# Side-chain substitutions in a minibinder against an Actinomyces protein

The target is an Actinomyces protein annotated as photosystem I P700 chlorophyll a apoprotein A2, and the sequence used here may be a single domain of it.

Target sequence: MAAATKSATAEPTTIVKQPASAGPGNPRVVQPVDRVVTPVSRSSSSDSAVTYSSDGQTTVASLSGDVTFDVDSATLTDRAKQVLDEIVTRWNGKPPATVTVVGHTDSVADDAYNQTLSEQRAKAVADYLTSKVASLNVQSSGKGESEPVASETNPDGSVNEAGKAANRHVDVRWG

Starting design, a 68-residue minibinder: SYTKEDAAKEVFTGSYAGFRKLAEAGVSKKRRRRFAKRARKLWERAGKDEDVDEIFRELEEAFEEALQ

The two are predicted to dock like this:
Amino acid sequence: MAAATKSATAEPTTIVKQPASAGPGNPRVVQPVDRVVTPVSRSSSSDSAVTYSSDGQTTVASLSGDVTFDVDSATLTDRAKQVLDEIVTRWNGKPPATVTVVGHTDSVADDAYNQTLSEQRAKAVADYLTSKVASLNVQSSGKGESEPVASETNPDGSVNEAGKAANRHVDVRWG
Amino acid sequence: SYTKEDAAKEVFTGSYAGFRKLAEAGVSKKRRRRFAKRARKLWERAGKDEDVDEIFRELEEAFEEALQ
């Protein structure tokens, strides 16, 4: 343990780890790639349409599902297109090699419907980005309701609408 | 023009809206799951079946039964 860090940024345990060099007797340690970064920087639009989080290597743009799509639909709103255009502008003519788009829902529908909607939403975002940067490698998928970011039930058992709204989102990740 | 793909999308959207409306009305999880099973079968038929008007009528019936 020669690389001790005394005053790290107090990051959660999801910190990025580099694989060890390939060498005899040094097994490569592979960690799952996190879709949510532990941010060094974070910024949100004033209408809460998008929140950017970055750890200096990876950036995630979390798009509000309620702002990005028509209700119960994968149809992009005009506001969604503005946000996606802003993302393309951030790349400043040097797009990343790969972009990952993952769709998420709340738990309102059954799992098959939530999975389908999240996949369709992620694909709609991916297709829009490819339409703007034809060479872009965009990988899209849906997680349905399986990866919530907030509880949808308050401690007293009532519906937590803010939590459901937070769970309705699409993550666009690069870096 | 209107296609089978368009019809299946409409059935999907109507089913999803039904889930949301049943939840907002406080319908039990058991009844919502029963609605889900019927809606999923109707959605599968919409991709293969040309009688979309009947499928929508059955979807509305399933929704009303879940409300009761």
């Amino acid at each position: 343990m020669a690389a001790a860090t005394k005053s790290a940024t107090a990051e959660p345990t999801t910190i990025v780890k580099q694989p060890a060099s390939a060498g005899p007797g040094n097994p490569r340690v592979v960690q799952p790639v996190d879709r949510v970064v532990t941010p060094v920087s974070r910024s949100s639009s004033s209408d809460s349409a998008v929140t950017y989080s970055s750890d200096g290597q990876t950036t995630v743009a979390s798009l509000s599902g309620d702002v990005t799509f028509d209700v119960d639909s994968a149809t992009l709103t005009d506001r969604a297109k503005q946000v996606l255009d802003e993302i393309v502008t951030r790349w400043n003519g040097k797009p990343p090699a790969t972009v990952t788009v993952v769709g998420h829902t709340d738990s309102v529908a059954d799992d098959a419907y939530n999975q389908t909607l999240s996949e369709q939403r992620a694909k709609a975002v991916a297709d829009y980005l490819t339409s703007k940067v034809a060479s872009l490698n965009v990988q899209s998928s849906g997680k349905g309701e399986s990866e919530p970011v907030a509880s949808e039930t308050n401690p007293d058992g009532s519906v937590n609408e803010a939590g459901k709204a937070a769970n309705r989102h699409v993550d666009v990740r690069w870096g | 023009s209107y296609t089978k793909e368009d019809a299946a999308k409409e059935v999907f959207t109507g089913s999803y809206a039904g889930f949301r409306k049943l939840a907002e009305a406080g319908v039990s999880k058991k009844r919502r799951r029963r609605f889900a099973k019927r809606a999923r079968k109707l959605w599968e038929r919409a991709g293969k079946d040309e009688d979309v008007d009947e499928i929508f009528r059955e979807l509305e019936e399933a929704f009303e039964e879940a409300l009761q």

The site on the target combines a helical stretch, which includes Tyr113, Asn114, Thr116 and Leu117, with loops carrying Asp72, Asp106, Val108, Ala109 and Asp110. The starting binder meets it with Phe12, Ser15, Tyr16, Phe19 and Arg20 from its first helix, and Ala36, Ala39, Arg40 and Trp43 from its second.

Every structure and every change in binding described here is computed, not measured in the lab. Each mutant is made from the parent sequence, meaning the best binder up to that point.

1. With Ala39→Asp, the binder's predicted affinity for the target falls sharply. In the parent, this second-helix alanine hydrogen-bonds through its backbone to target Tyr113, but the mutant cannot be placed reliably on the target. A larger, charged side chain probably fits poorly so close to the aromatic ring. The parent sequence stays.

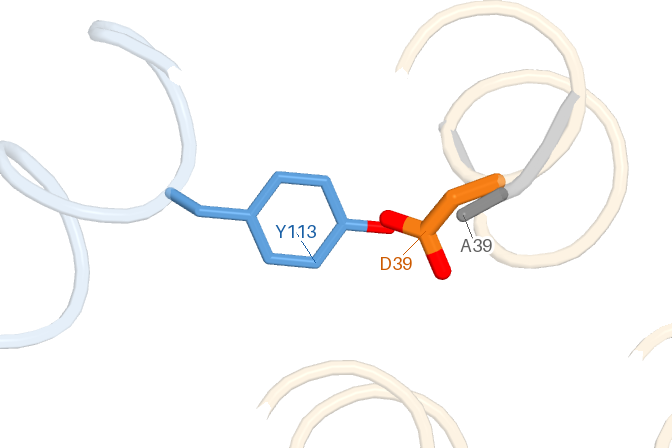
Ala39→Asp laid onto the parent's pose near target Tyr113, with the old side chain in gray, the new one in orange and the target in blue. Here and below, any dashes link polar atoms that lie close in one sampled model; the discussion ignores those that don't recur across predictions.

2. With Ala39→Gly, affinity for the target is expected to increase. Glycine gives up the backbone hydrogen bond and only grazes target Tyr113, which now bonds to the backbone of binder Ala36. Binder Tyr16 trades packing on target Val108 for Asn114, binder Phe19 reaches target Asp110, and binder Trp43 leaves target Tyr113. Removing the methyl group may let that tyrosine settle differently against the second helix. Gly39 is carried forward.

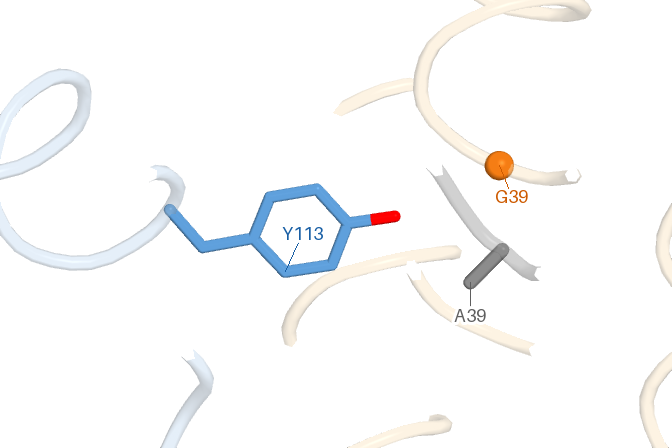
Ala39→Gly beside target Tyr113.

3. Predicted affinity for the Ala17→Ser + Phe19→Tyr mutant goes up. On the first helix, Ala17 hardly reaches target Asp72, whereas serine hydrogen-bonds to it, and binder Thr13 gains a bond to the same aspartate's backbone. Tyr19 covers target Ala109, Asp110 and Tyr113, as phenylalanine does. The new polar contacts are a plausible cause, but neither substitution is tested alone. Both join the parent sequence.

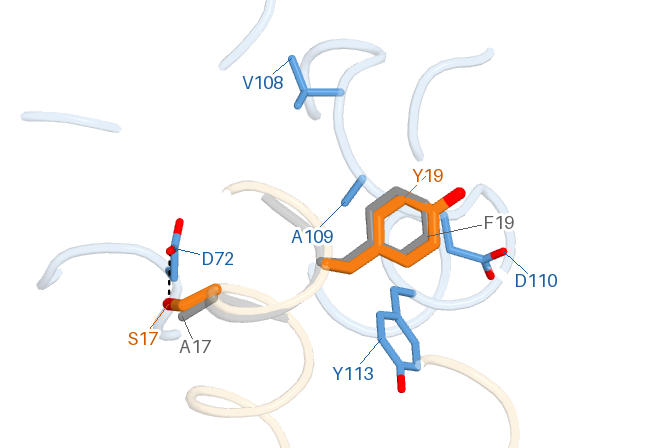
Ala17→Ser + Phe19→Tyr with target Asp72, Val108, Ala109, Asp110 and Tyr113.

4. If the binder takes Phe12→Gln, it is predicted to bind far less strongly. The first-helix phenylalanine rests against Tyr113, Thr116 and Leu117 of the target's helix, and with glutamine no dependable complex emerges. A flexible polar amide is probably a poor match for this largely nonpolar patch. Phe12 stays.

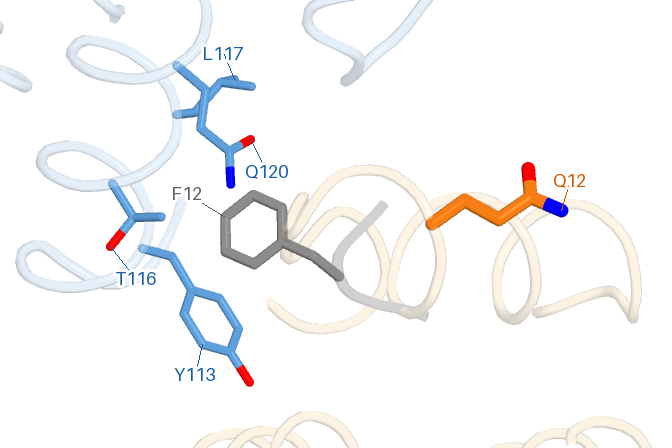
Phe12→Gln laid onto the parent's pose, with target Tyr113, Thr116, Leu117 and Gln120.

5. Built from the parent sequence, the Ser17→Met + Arg20→Gln mutant is modelled as much the weaker binder. In the parent, Ser17 hydrogen-bonds to target Asp72, while Arg20 forms a salt bridge with it and leans on target Val108. The mutant's placement is uncertain. Losing both a hydroxyl and a positive charge beside the aspartate could explain this, though the effects cannot be separated. Neither substitution is kept.

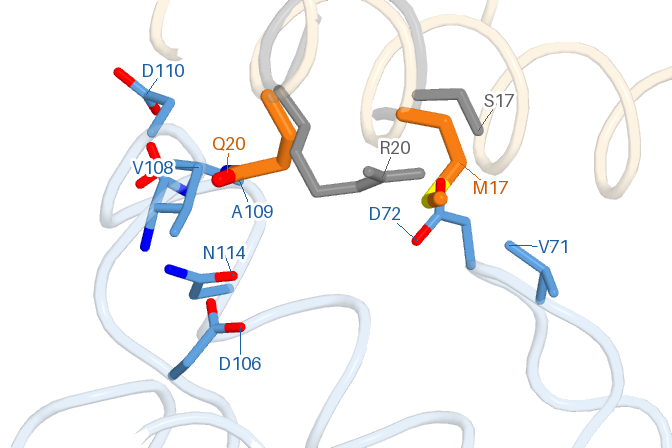
Ser17→Met + Arg20→Gln laid onto the parent's pose, with target residues including Asp72, Asp106 and Val108.

6. The Phe12→Leu mutant is set against the parent sequence, and its computed binding is far inferior. Leucine is hydrophobic too, yet it yields no convincing bound arrangement. This suggests that target Tyr113, Thr116 and Leu117 need the reach or flat shape of the phenyl ring as well as its nonpolar character. The parent is unchanged.

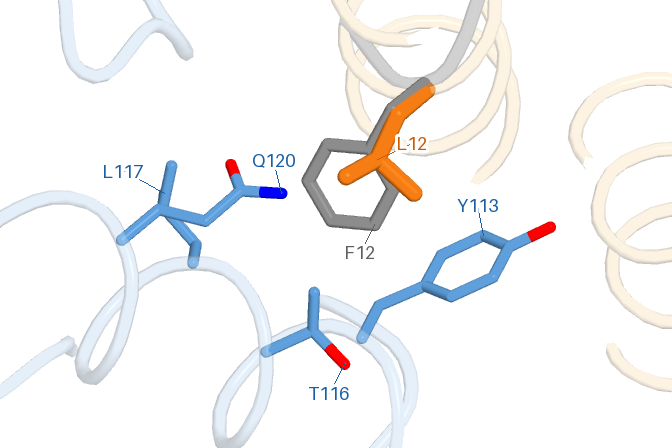
Phe12→Leu on the parent's pose, facing target Tyr113, Thr116, Leu117 and Gln120.

7. With Tyr16→Gln + Ser17→Ala, predicted affinity drops steeply. Binder Tyr16 spans the site, touching target Asp72, Ala109, Tyr113, Asn114 and Leu117 and hydrogen-bonding to Asn114. The mutant lacks both this ring and the serine hydroxyl that bonds to target Asp72, and it has no well-defined position on the target. Either loss could contribute, and both substitutions are dropped.

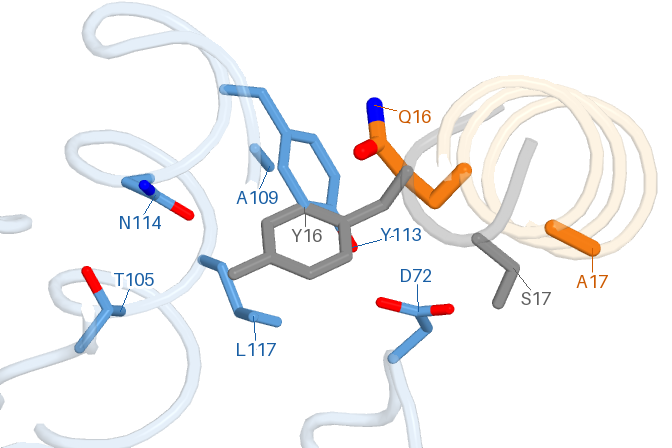
Tyr16→Gln + Ser17→Ala among target Asp72, Thr105, Ala109, Tyr113, Asn114 and Leu117.

8. After Gly14→Ala, affinity for the target is expected to increase. Neither residue makes steady contact with the target, so contacts do not explain the gain. Alanine favors helices more than glycine does, and it may steady the first helix between binder Phe12 and Tyr16. Ala14 enters the parent sequence.

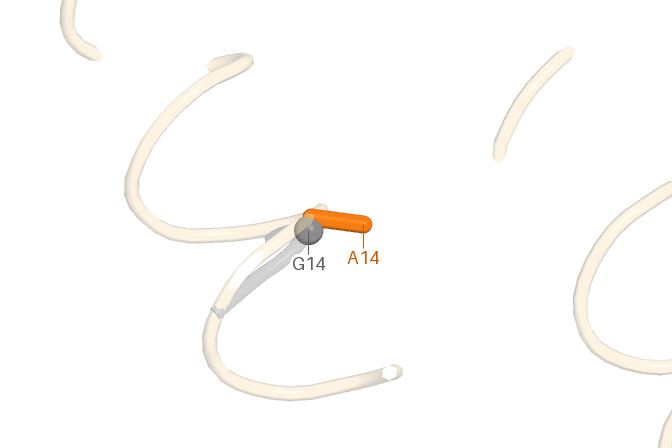
Gly14→Ala, with no target residue close enough to be drawn.

9. Predicted affinity for the Ser15→Trp + Arg33→Asn mutant goes down a long way. In the parent, first-helix Ser15 sits against target Tyr113 and hydrogen-bonds to it, while second-helix Arg33 only brushes target Asp110. The mutant gives no trustworthy complex. Crowding by tryptophan is a reasonable guess, but the lost positive charge may matter too. The parent stands.

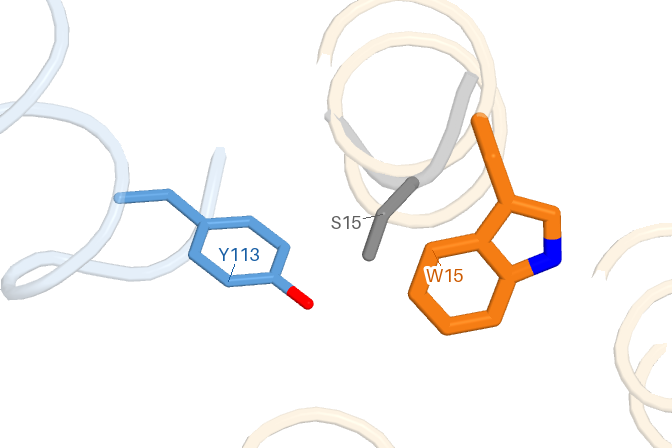
Ser15→Trp laid onto the parent's pose beside target Tyr113.

10. If the binder carries Ser15→Tyr alone, it is predicted to bind much less strongly. The serine's close contact with target Tyr113 gives way to an unresolved interface. Tyrosine still offers a hydroxyl, but at the far end of a bulky ring, so this position probably has room only for something small. Ser15 remains.

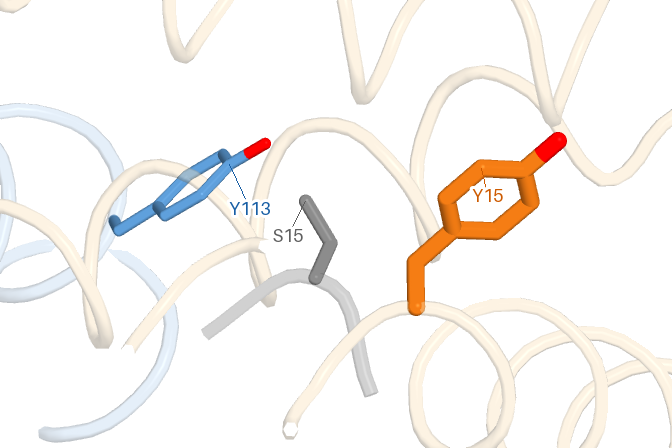
Ser15→Tyr on the parent's pose, next to target Tyr113.

11. Made from the parent sequence, the Phe12→Gly + Tyr16→Phe mutant is predicted to be by far the weaker binder. It removes the ring that lies on target Tyr113, Thr116 and Leu117, along with the hydroxyl that can bond to target Asn114. No reliable placement results, and this pair alone cannot show which loss costs more. Neither is carried forward.

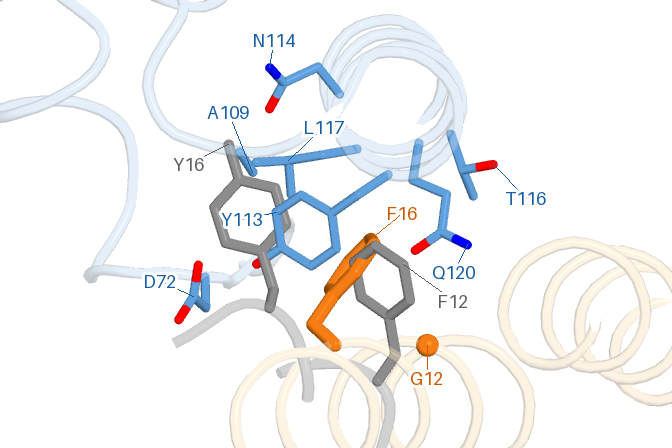
Phe12→Gly + Tyr16→Phe with target residues including Tyr113, Asn114, Thr116 and Leu117.

12. Compared with the parent sequence, the Phe12→Trp mutant has greatly inferior modelled binding. Tryptophan still covers target Tyr113, Thr116 and Leu117, but contacts elsewhere suffer. Binder Thr13 loses its bond to the backbone of target Asp72, and binder Ser15 and Ala36 stop packing against target Tyr113 and Asp110, respectively. The larger ring may nudge the binder out of position. Phenylalanine is retained.

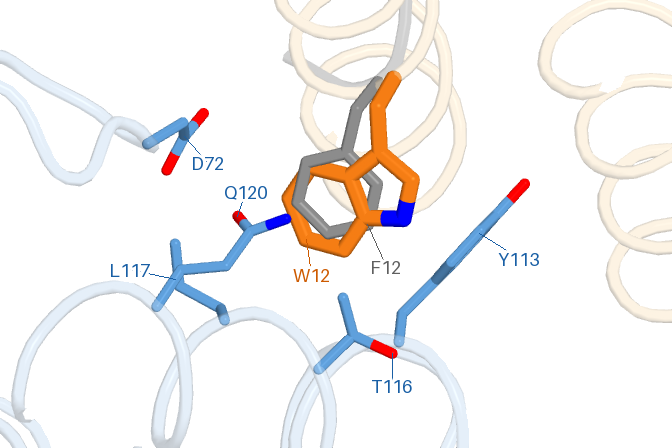
Phe12→Trp with target Asp72, Tyr113, Thr116, Leu117 and Gln120.

13. With Phe12→Ser, the binder's computed affinity falls heavily. Where phenylalanine lies across the target's helix, a short polar side chain would probably leave a gap, and the mutant finds no clear way to sit on the site. The parent sequence is kept.

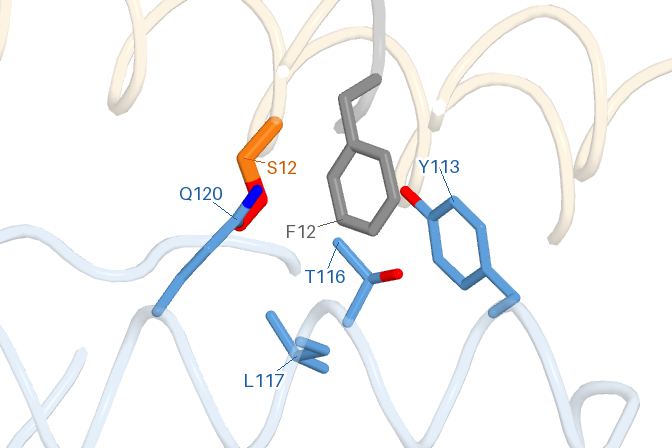
Phe12→Ser opposite target Tyr113, Thr116, Leu117 and Gln120.

14. Following Tyr16→Met, affinity for the target is expected to decrease greatly. Tyrosine bridges the target's loops and helix and bonds to target Asn114, whereas the methionine complex is too uncertain to read. A flexible thioether presumably replaces neither the rigid ring nor its hydroxyl. Tyr16 stays.

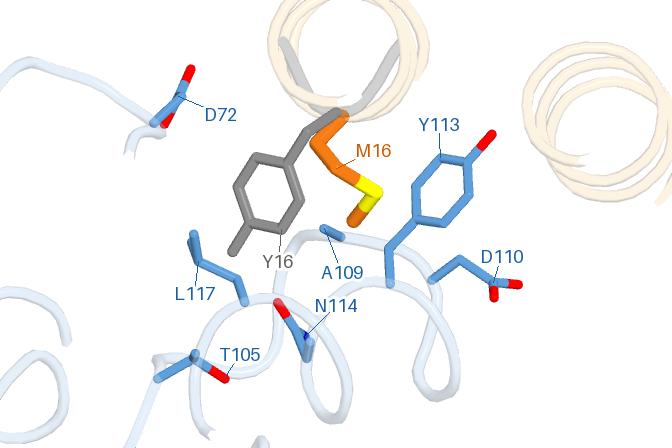
Tyr16→Met laid onto the parent's pose, with target residues including Asp72, Ala109, Tyr113 and Asn114.

15. Predicted affinity for the Tyr16→Phe mutant goes down sharply. The ring still touches target Asp72, Ala109, Tyr113 and Leu117, but no longer packs against or bonds to Asn114. Binder Ser15 loses its hydrogen bond to target Tyr113, and binder Arg20 loses its salt bridge to target Asp106 and its packing on Ala109. Binder Arg40 gains contact with target Ala112. Since only a hydroxyl is removed, that group appears to help align the wider interface. The substitution is discarded.

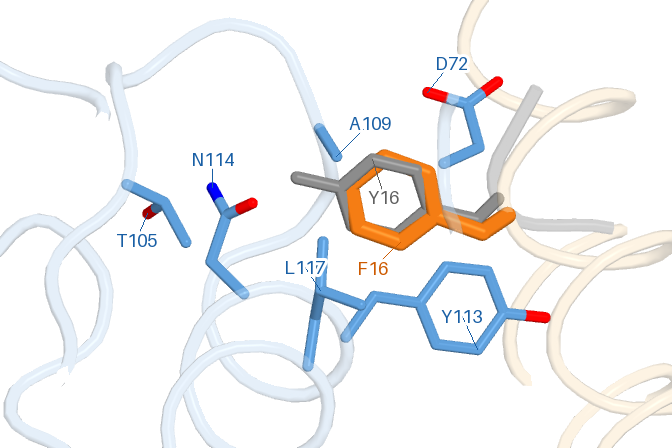
Tyr16→Phe among target Asp72, Thr105, Ala109, Tyr113, Asn114 and Leu117.

16. If the binder takes Thr13→Tyr + Ala36→Tyr, it is predicted to bind far less strongly. In the parent, first-helix Thr13 bonds to the backbone of target Asp72, and second-helix Ala36 nestles against target Asp110 and Tyr113. The mutant cannot be positioned with confidence. Large rings may crowd either spot, though their separate effects are unknown. The parent is retained.

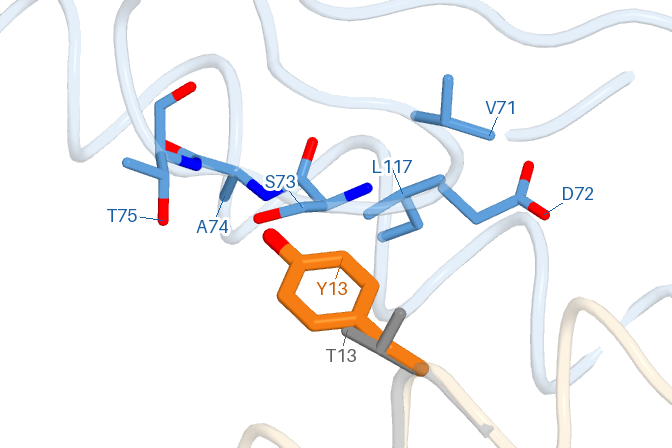
Thr13→Tyr laid onto the parent's pose, with target residues including Val71, Asp72, Ser73 and Leu117.

The best design overall is mutant 8, which carries Gly14→Ala + Ala17→Ser + Phe19→Tyr + Ala39→Gly. Its predicted binding is far better than that of the starting design, and its interface is modelled with confidence.

Final sequence: SYTKEDAAKEVFTASYSGYRKLAEAGVSKKRRRRFAKRGRKLWERAGKDEDVDEIFRELEEAFEEALQ

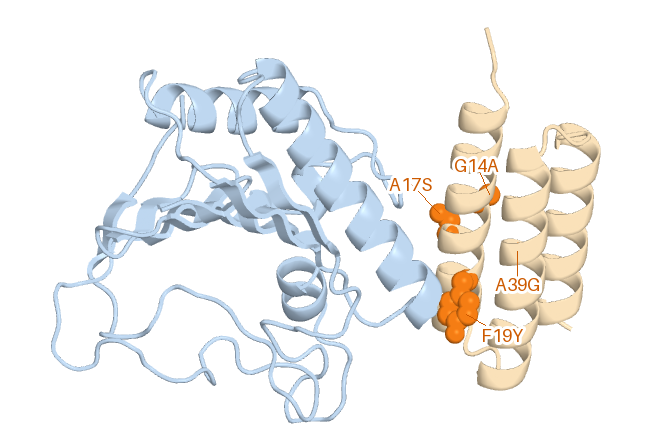
The whole final complex, with the target in pale blue, the binder in pale orange and the side chains that differ from the start as orange spheres.

Against this target, the predictions favor an interface built on two aromatic residues in the binder's first helix. Position 12 calls for phenylalanine against target Tyr113, Thr116 and Leu117, since the smaller, polar and larger replacements tried all fare much worse. Position 16 calls for tyrosine, with its ring spanning the site and its hydroxyl reaching target Asn114.

Around these, the predictions favor small binder residues near target Tyr113, namely Ser15, Ala36 and Gly39, with an aromatic ring at position 19 alongside. The target's acidic loops are met by hydrogen-bond donors and positive charge: binder Thr13 and Ser17 engage target Asp72, and binder Arg20 pairs with target Asp72 and Asp106. Away from the contacts, alanine is preferred to glycine at binder position 14. The changes to avoid, on these predictions, are bulk at position 15, aspartate at 39, stripping the polar partners from target Asp72, and even conservative replacements of binder Phe12 or Tyr16.